Reading the interface between a nanobody and CspD

A lone tryptophan stands out on the binding face of CspD, a bacterial cold shock-like protein. It shares a sheet of strands with phenylalanines and histidines, while charged residues occupy the surrounding loops. The binder is a nanobody (VHH) of 119 residues.

Target sequence: MEIGIVKWFNNAKGFGFISAEGVDADIFAHYSVIEMDGYRSLKAGQKVQFEVLHSDKGSHATKIIPIADTQE

Starting nanobody: QVQLQESGGGLVQAGGSLRLSCAASGSLASLLIEGWYRQAPGKEREFVAAILSDLVKYYRDSVKGRFTISRDNAKNTVYLQMNSLKPEDTAVYYCAAFRFTGGKETDYWGQGTQVTVSS

The two are predicted to dock like this:
Amino acid sequence: MEIGIVKWFNNAKGFGFISAEGVDADIFAHYSVIEMDGYRSLKAGQKVQFEVLHSDKGSHATKIIPIADTQE
Amino acid sequence: QVQLQESGGGLVQAGGSLRLSCAASGSLASLLIEGWYRQAPGKEREFVAAILSDLVKYYRDSVKGRFTISRDNAKNTVYLQMNSLKPEDTAVYYCAAFRFTGGKETDYWGQGTQVTVSS
Repeated sequence: MEIGIVKWFNNAKGFGFISAEGVDADIFAHYSVIEMDGYRSLKAGQKVQFEVLHSDKGSHATKIIPIADTQE
Repeated sequence: QVQLQESGGGLVQAGGSLRLSCAASGSLASLLIEGWYRQAPGKEREFVAAILSDLVKYYRDSVKGRFTISRDNAKNTVYLQMNSLKPEDTAVYYCAAFRFTGGKETDYWGQGTQVTVSS
């Protein structure tokens, strides 16, 4: 699990990108791999835990777990 | 410029199957993701299925296990195999493709193909 920040997310299309320290390219984020209750969406600036797969054609998240605003 | 052309829609009884095709032409380099969205009358367009350039696949929960997305790179064509169709799958199905270069997203949409599932 790595930590990243949502760069942007389009709710109507169901995808966006995550930025993470030490990763040069943005990481594709599709709503279907978000683990949360209710409607699965993300917001720009939101902190997330994620698993990533890197390939020659780009990087994409395989699991995304939103991190709550509170540190606890 | 990318042009998308859907085909394969029609009328089918519940429990039946259809295969949608989306043929792509034009400047196809750097397309990131291709997929299917659908819109029923009076509803918002909703995601159905998508396939990434590295062939990773995504599905809406309500179609998972019934629909299969695939791509034939030689034909630049994306397919949606729809099995075990239900009346609630009735909608206009749109093919979509999205390019992401330099932080900028470009969207391409087909004109849509009608799928009608009778009870």

All structures here are computed rather than measured, as is every verdict on whether a mutation helps or harms binding. Residues are numbered sequentially along each chain, not by an antibody scheme, and mutations are always in the binder.

In the starting model, the binder's CDR3 loop meets target W8, K13, F15 and F17. CDR1 lies against target F15, F17 and F28, and CDR2 covers target F28, H30 and H60 while reaching S55 and K57. The framework adds contacts with target K13, H30, Y31 and R40.

Variant 1. The mutation is I to K at position 33 in CDR1, where isoleucine rests against target F15 and F28. It is predicted to impair binding, so the starting design stays. The variant cannot be placed reliably on the target, leaving its contacts unknown, but a charged amine probably suits this aromatic patch poorly.

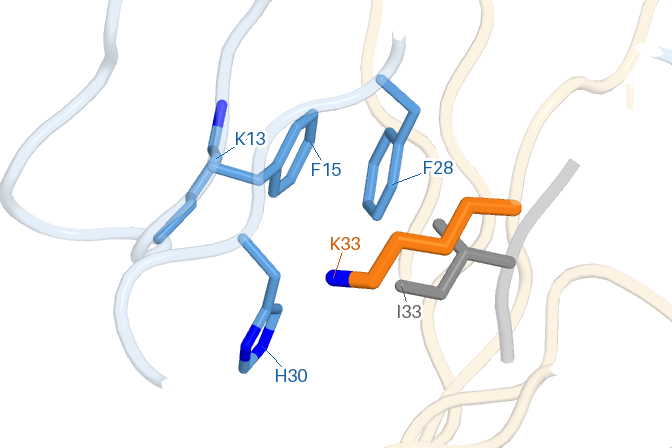
I to K at position 33, with the old side chain in gray, the new one in orange, and target K13, F15, F28 and H30 in blue. The close-ups each come from a single predicted structure, whose polar contacts are dashed; the discussion ignores those that don't recur across predictions.

Variant 2. In CDR2, S to N at position 53 replaces a serine that only grazes target K57. The change is predicted to improve binding and is carried forward. Asparagine now lies against K57, while binder D54 loses its own contact with that lysine and its hydrogen bond to target S55. The longer side chain may reach K57 well enough to outweigh those losses.

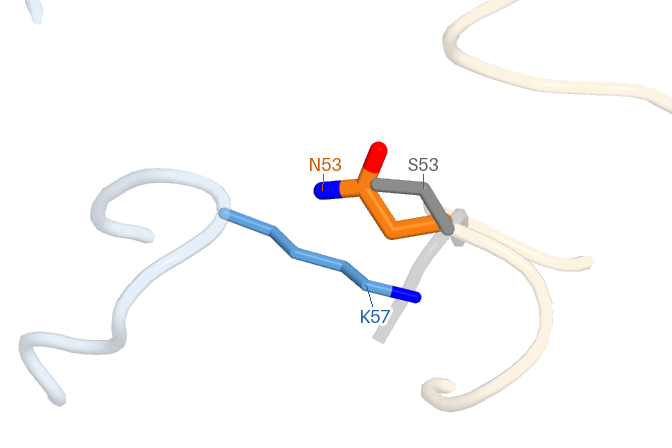
S to N at position 53, beside target K57.

Variant 3. Next comes N to W at position 53, exchanging the asparagine that leans on target K57. Binding is predicted to be impaired, and asparagine stays. Tryptophan touches target F28, K57, G58 and S59 and hydrogen-bonds to S55. These contacts do not explain the result: a broader footprint need not be a better one.

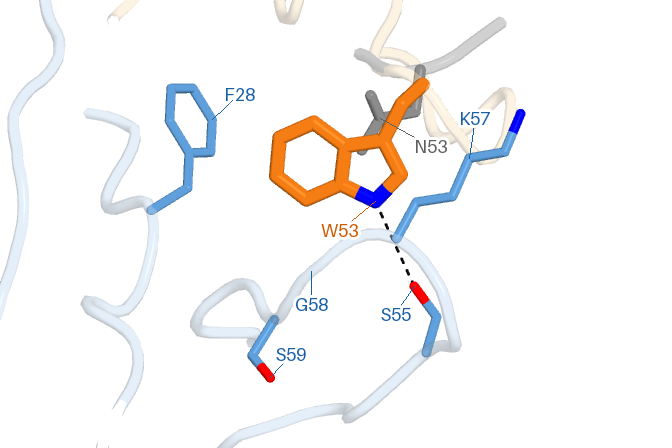
N to W at position 53, with target F28, S55, K57, G58 and S59.

Variant 4. Y to L at position 58 alters a CDR2 tyrosine that sits against target F28 and H30. This is predicted to impair binding greatly. Leucine keeps H30 but loses F28, and binder E105 no longer packs against target K13. A smaller, branched side chain seems unable to span the target's rings as tyrosine does.

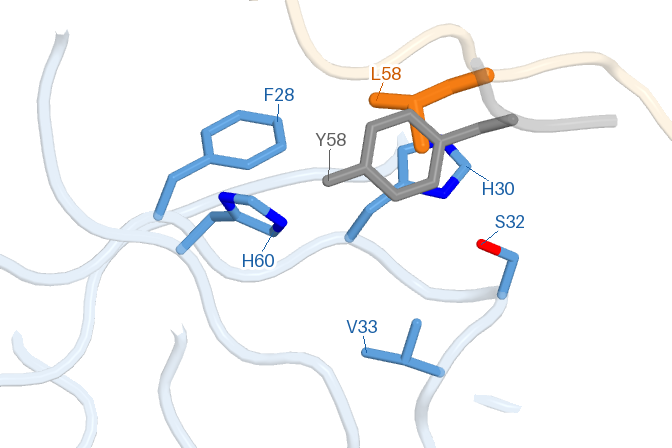
Y to L at position 58, among target F28, H30, S32, V33 and H60.

Variant 5. V to D at position 56 accompanies Y to L at position 58. In the best design so far, these CDR2 residues contact target H60 and the F28/H30 pair, respectively. The prediction is severely impaired binding, with no dependable model of the complex. Leucine was already costly alone, so the aspartate's share is unclear.

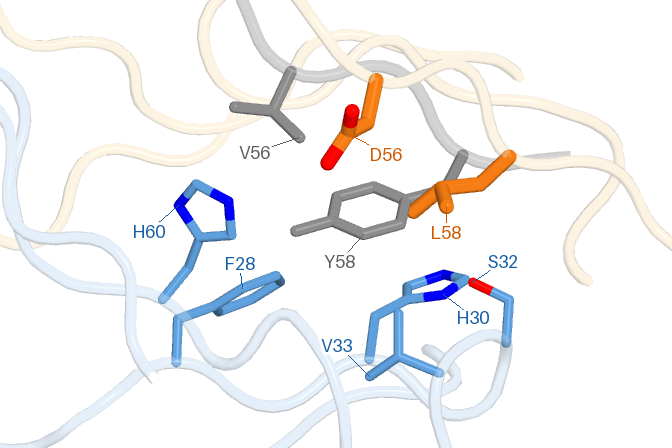
V to D at position 56 and Y to L at position 58, near target F28, H30 and H60.

Variant 6. This variant combines L to I at position 52 with Y to N at position 58. Both original CDR2 residues touch target F28, with the leucine also meeting H60 and the tyrosine H30. Together the mutations are predicted to impair binding sharply. No trustworthy binding arrangement emerges; disturbed packing around F28 is plausible, but neither mutation can be singled out.

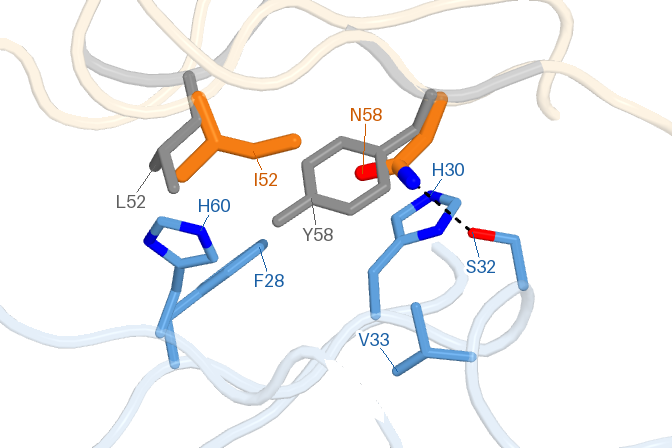
L to I at position 52 and Y to N at position 58, near target F28, H30 and H60.

Variant 7. Here L to I at position 52 is made alone, where leucine contacts target F28 and H60. It is predicted to impair binding. Isoleucine keeps both partners, and binder L32 gains contact with F28, but packing is lost between binder I33 and target F15 and between binder E105 and target K13. Branching nearer the backbone may shift how the whole nanobody sits.

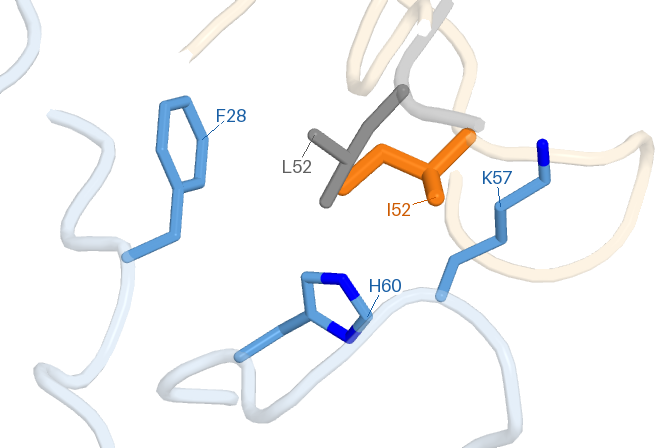
L to I at position 52, with target F28, K57 and H60.

Variant 8. CDR3 receives F to Y at position 100 and E to L at position 105. The phenylalanine touches target W8, F15 and F17; the glutamate lies against target K13 and F15, forming a salt bridge with the lysine. The pair is predicted to improve binding, and both mutations are kept. Tyrosine retains W8 and F17, gives up F15, and reaches target D26 with a hydrogen bond. Leucine trades the salt bridge for contact with W8, and binder D107 now packs against K13. Either the new hydroxyl or better nonpolar coverage could account for the gain.

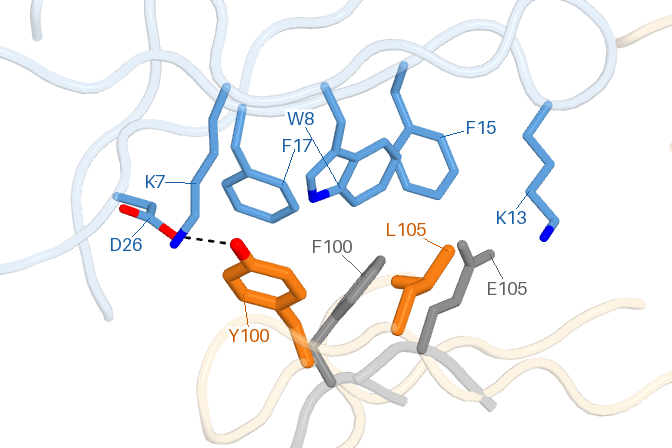
F to Y at position 100 and E to L at position 105, with target W8, K13, F15, F17 and D26.

Variant 9. L to K at position 52 is paired with D to R at position 107. The leucine rests on target F28 and H60, and the CDR3 aspartate forms a salt bridge with target K13. A large impairment of binding is predicted, and the variant's placement is uncertain. Positive charge could be unwelcome beside F28, beside K13, or in both places.

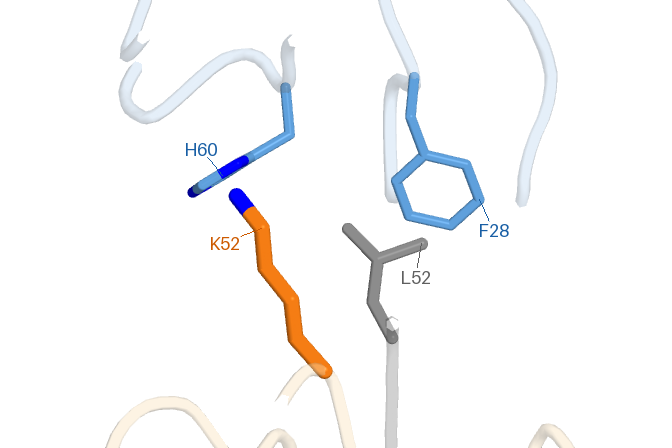
L to K at position 52, with the variant laid onto the earlier design's pose beside target F28 and H60.

Variant 10. The mutations are Y to N at position 58 and G to Y at position 103. The tyrosine spans target F28 and H30, while the CDR3 glycine just brushes target K7, W8 and D26. Binding is predicted to be heavily impaired. Asparagine keeps H30 and hydrogen-bonds to target S32 but loses F28. Binder Y103 finds no lasting partner, although the neighboring G102 gains a backbone hydrogen bond to K7. Losing F28 echoes variant 4, though removing a flexible glycine may also matter.

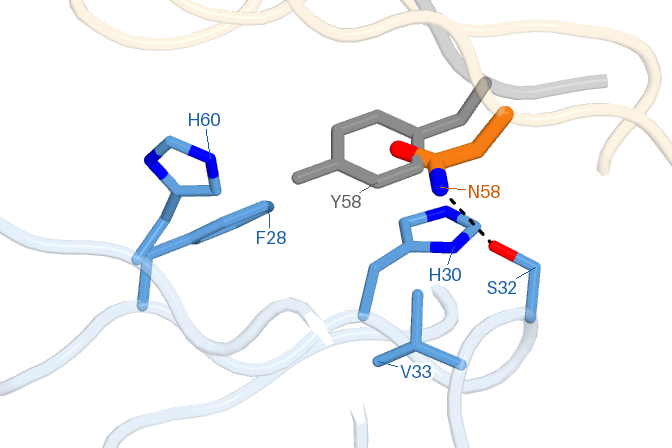
Y to N at position 58, with target F28, H30, S32, V33 and H60.

Variant 11. Y to V at position 100 replaces the ring that contacts target W8 and F17 and hydrogen-bonds to D26. The mutation is predicted to impair binding. Valine still touches the aromatic residues but loses D26 entirely, suggesting that tyrosine's reach and polar tip are useful here.

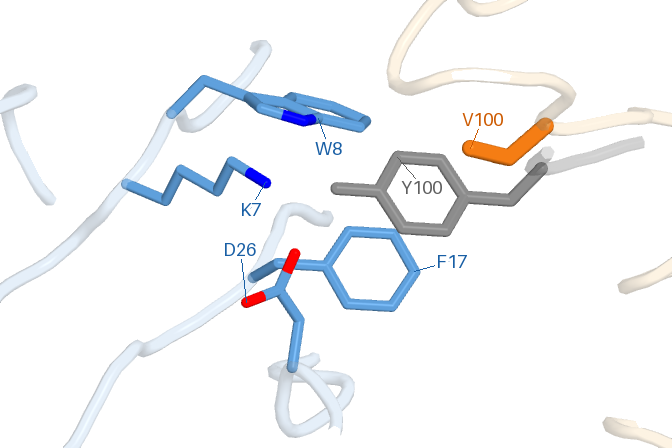
Y to V at position 100, beside target K7, W8, F17 and D26.

Variant 12. CDR2 takes L to D at position 55 and Y to D at position 58. The leucine has no consistent target contact, whereas the tyrosine meets target F28 and H30. This combination is predicted to impair binding strongly and yields no reliable complex. Another loss of the ring at position 58 is a likely cause, though its effect is not isolated.

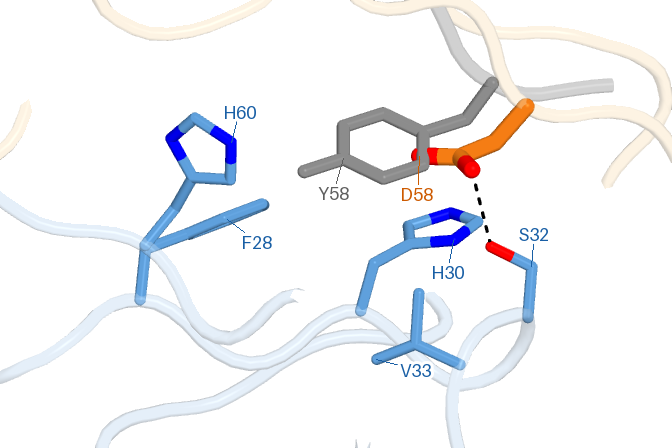
Y to D at position 58, near target F28, H30 and H60.

Variant 13. Y to F at position 58 and Y to F at position 100 each remove a hydroxyl. The first tyrosine contacts target F28 and H30, the second target W8, F17 and D26. Impaired binding is the predicted result. Binder F58 keeps its partners and adds target V33, while binder F100 loses D26. The missing hydrogen bond is a reasonable suspect, but either mutation could contribute.

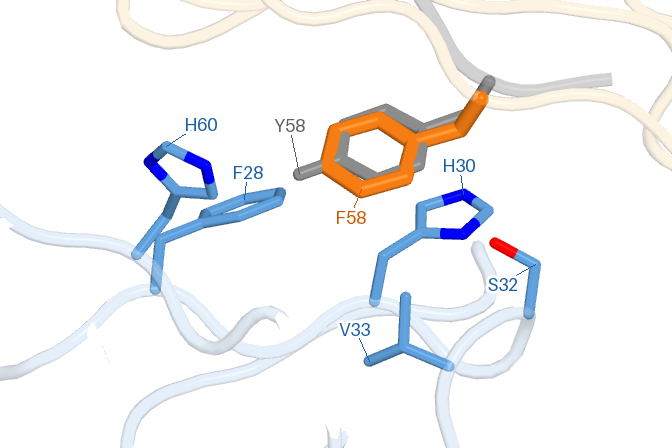
Y to F at position 58, near target F28, H30 and V33.

Variant 14. L to W at position 105 comes with D to Q at position 107. The leucine nestles against target W8, K13 and F15, and the aspartate pairs with the charge of K13. The mutations are predicted to impair binding by a wide margin. With no credible bound arrangement to inspect, crowding by tryptophan and loss of the negative charge both remain possible reasons.

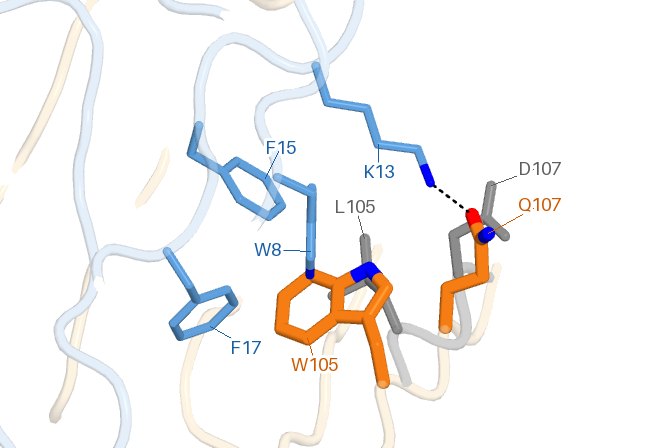
L to W at position 105 and D to Q at position 107, with target W8, K13, F15 and F17.

Variant 15. L to R at position 105 changes the same leucine beside target W8, K13 and F15. Relative to the best design so far, it is predicted to impair binding. Arginine retains only W8; binder Y100 loses target D26, and binder D107 stops packing against K13. Binder L32 and L55 gain contacts with target F15 and K57, respectively. Repulsion between arginine and K13 may displace CDR3.

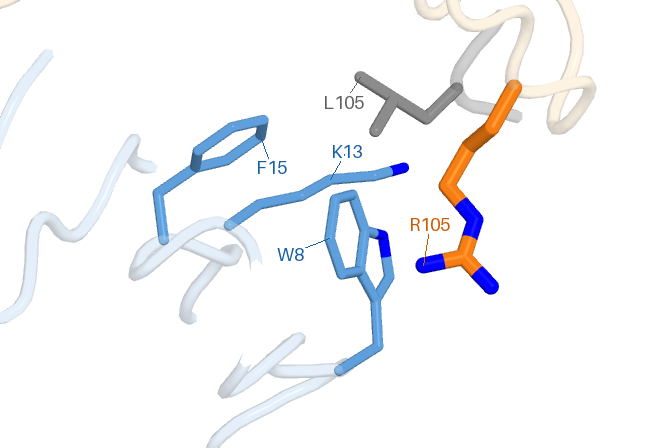
L to R at position 105, beside target W8, K13 and F15.

Variant 16. D to Y at position 107 replaces the aspartate that touches target K13 and forms a salt bridge with it. This single mutation is predicted to impair binding severely. Tyrosine still lies against the lysine but cannot pair with its charge, which suggests that the salt bridge matters more than contact alone.

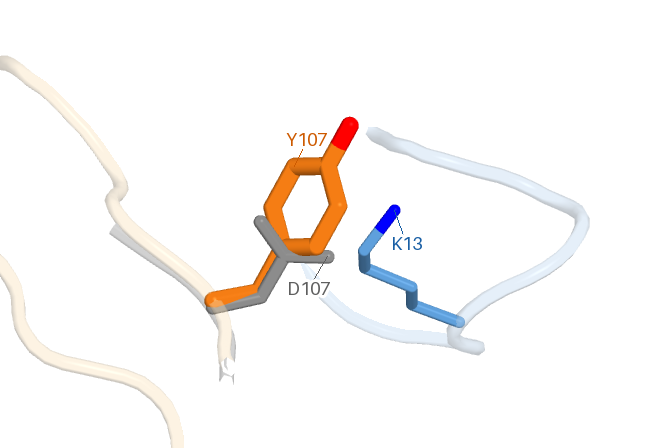
D to Y at position 107, next to target K13.

Variant 17. Y to I at position 59 in CDR2 joins F to L at position 98 in CDR3. The tyrosine skims target Y31, and the phenylalanine presses against target K13 and F15. Binding is predicted to be greatly impaired. Isoleucine makes no stable target contact, while leucine keeps both partners. The contacts hardly explain so large an effect; either ring might provide a closer fit or support its loop.

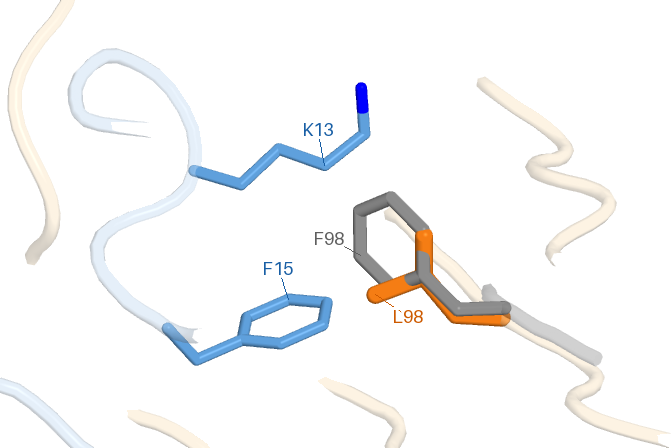
F to L at position 98, with target K13 and F15.

Variant 18. I to L at position 33 is combined with D to S at position 54. The isoleucine sits on target F15 and F28, and the aspartate makes only glancing contact with target K57. The variant is predicted to improve binding, and both mutations are kept. Leucine has the same partners, serine lightly brushes target S55, K57 and H60, and binder N53 no longer packs against K57. The contacts offer no clear explanation, though a better-fitting leucine or removal of the charge might help.

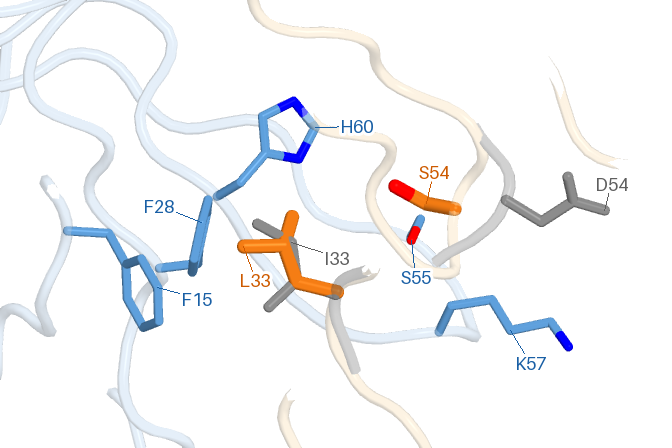
I to L at position 33 and D to S at position 54, with target F15, F28, S55, K57 and H60.

Variant 18 is the best design overall and is predicted to bind far better than the start. It carries I to L at position 33, S to N at position 53, D to S at position 54, F to Y at position 100 and E to L at position 105.

Final nanobody: QVQLQESGGGLVQAGGSLRLSCAASGSLASLLLEGWYRQAPGKEREFVAAILNSLVKYYRDSVKGRFTISRDNAKNTVYLQMNSLKPEDTAVYYCAAFRYTGGKLTDYWGQGTQVTVSS

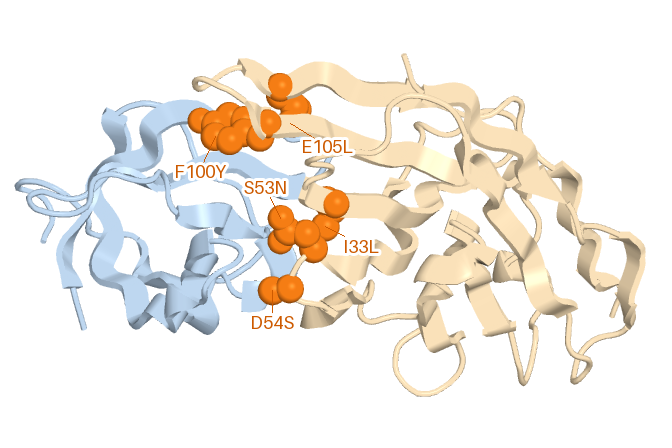
The whole final complex, with the target in pale blue, the binder in pale orange and the side chains that differ from the start as orange spheres.

The predictions favor a binder that covers CspD's aromatic face with well-fitted nonpolar side chains. Binder L32 and L33 cover target F15, F17 and F28, while binder L52 and V56 meet target H60. At binder position 58, the favored residue is a tyrosine spanning target F28 and H30. In CDR3, F98 and L105 lie against target K13 and F15, and tyrosine at position 100 combines packing on target W8 and F17 with a hydrogen bond to D26.

Around that face, the predictions favor aspartate at binder position 107 to pair with target K13, and small, neutral polar residues at positions 53 and 54. The framework contacts of binder Y37 with target K13, binder F47 with target H30 and Y31, and binder D61 with target R40 persist, although no variant tests them.

The predictions argue against positive charge at positions 33 and 105, tryptophan at 53, branching near the backbone at 52 and 100, and above all losing the ring at 58 or the acid at 107. On this surface, shape and matched charge appear to count for more than simply touching more of the target.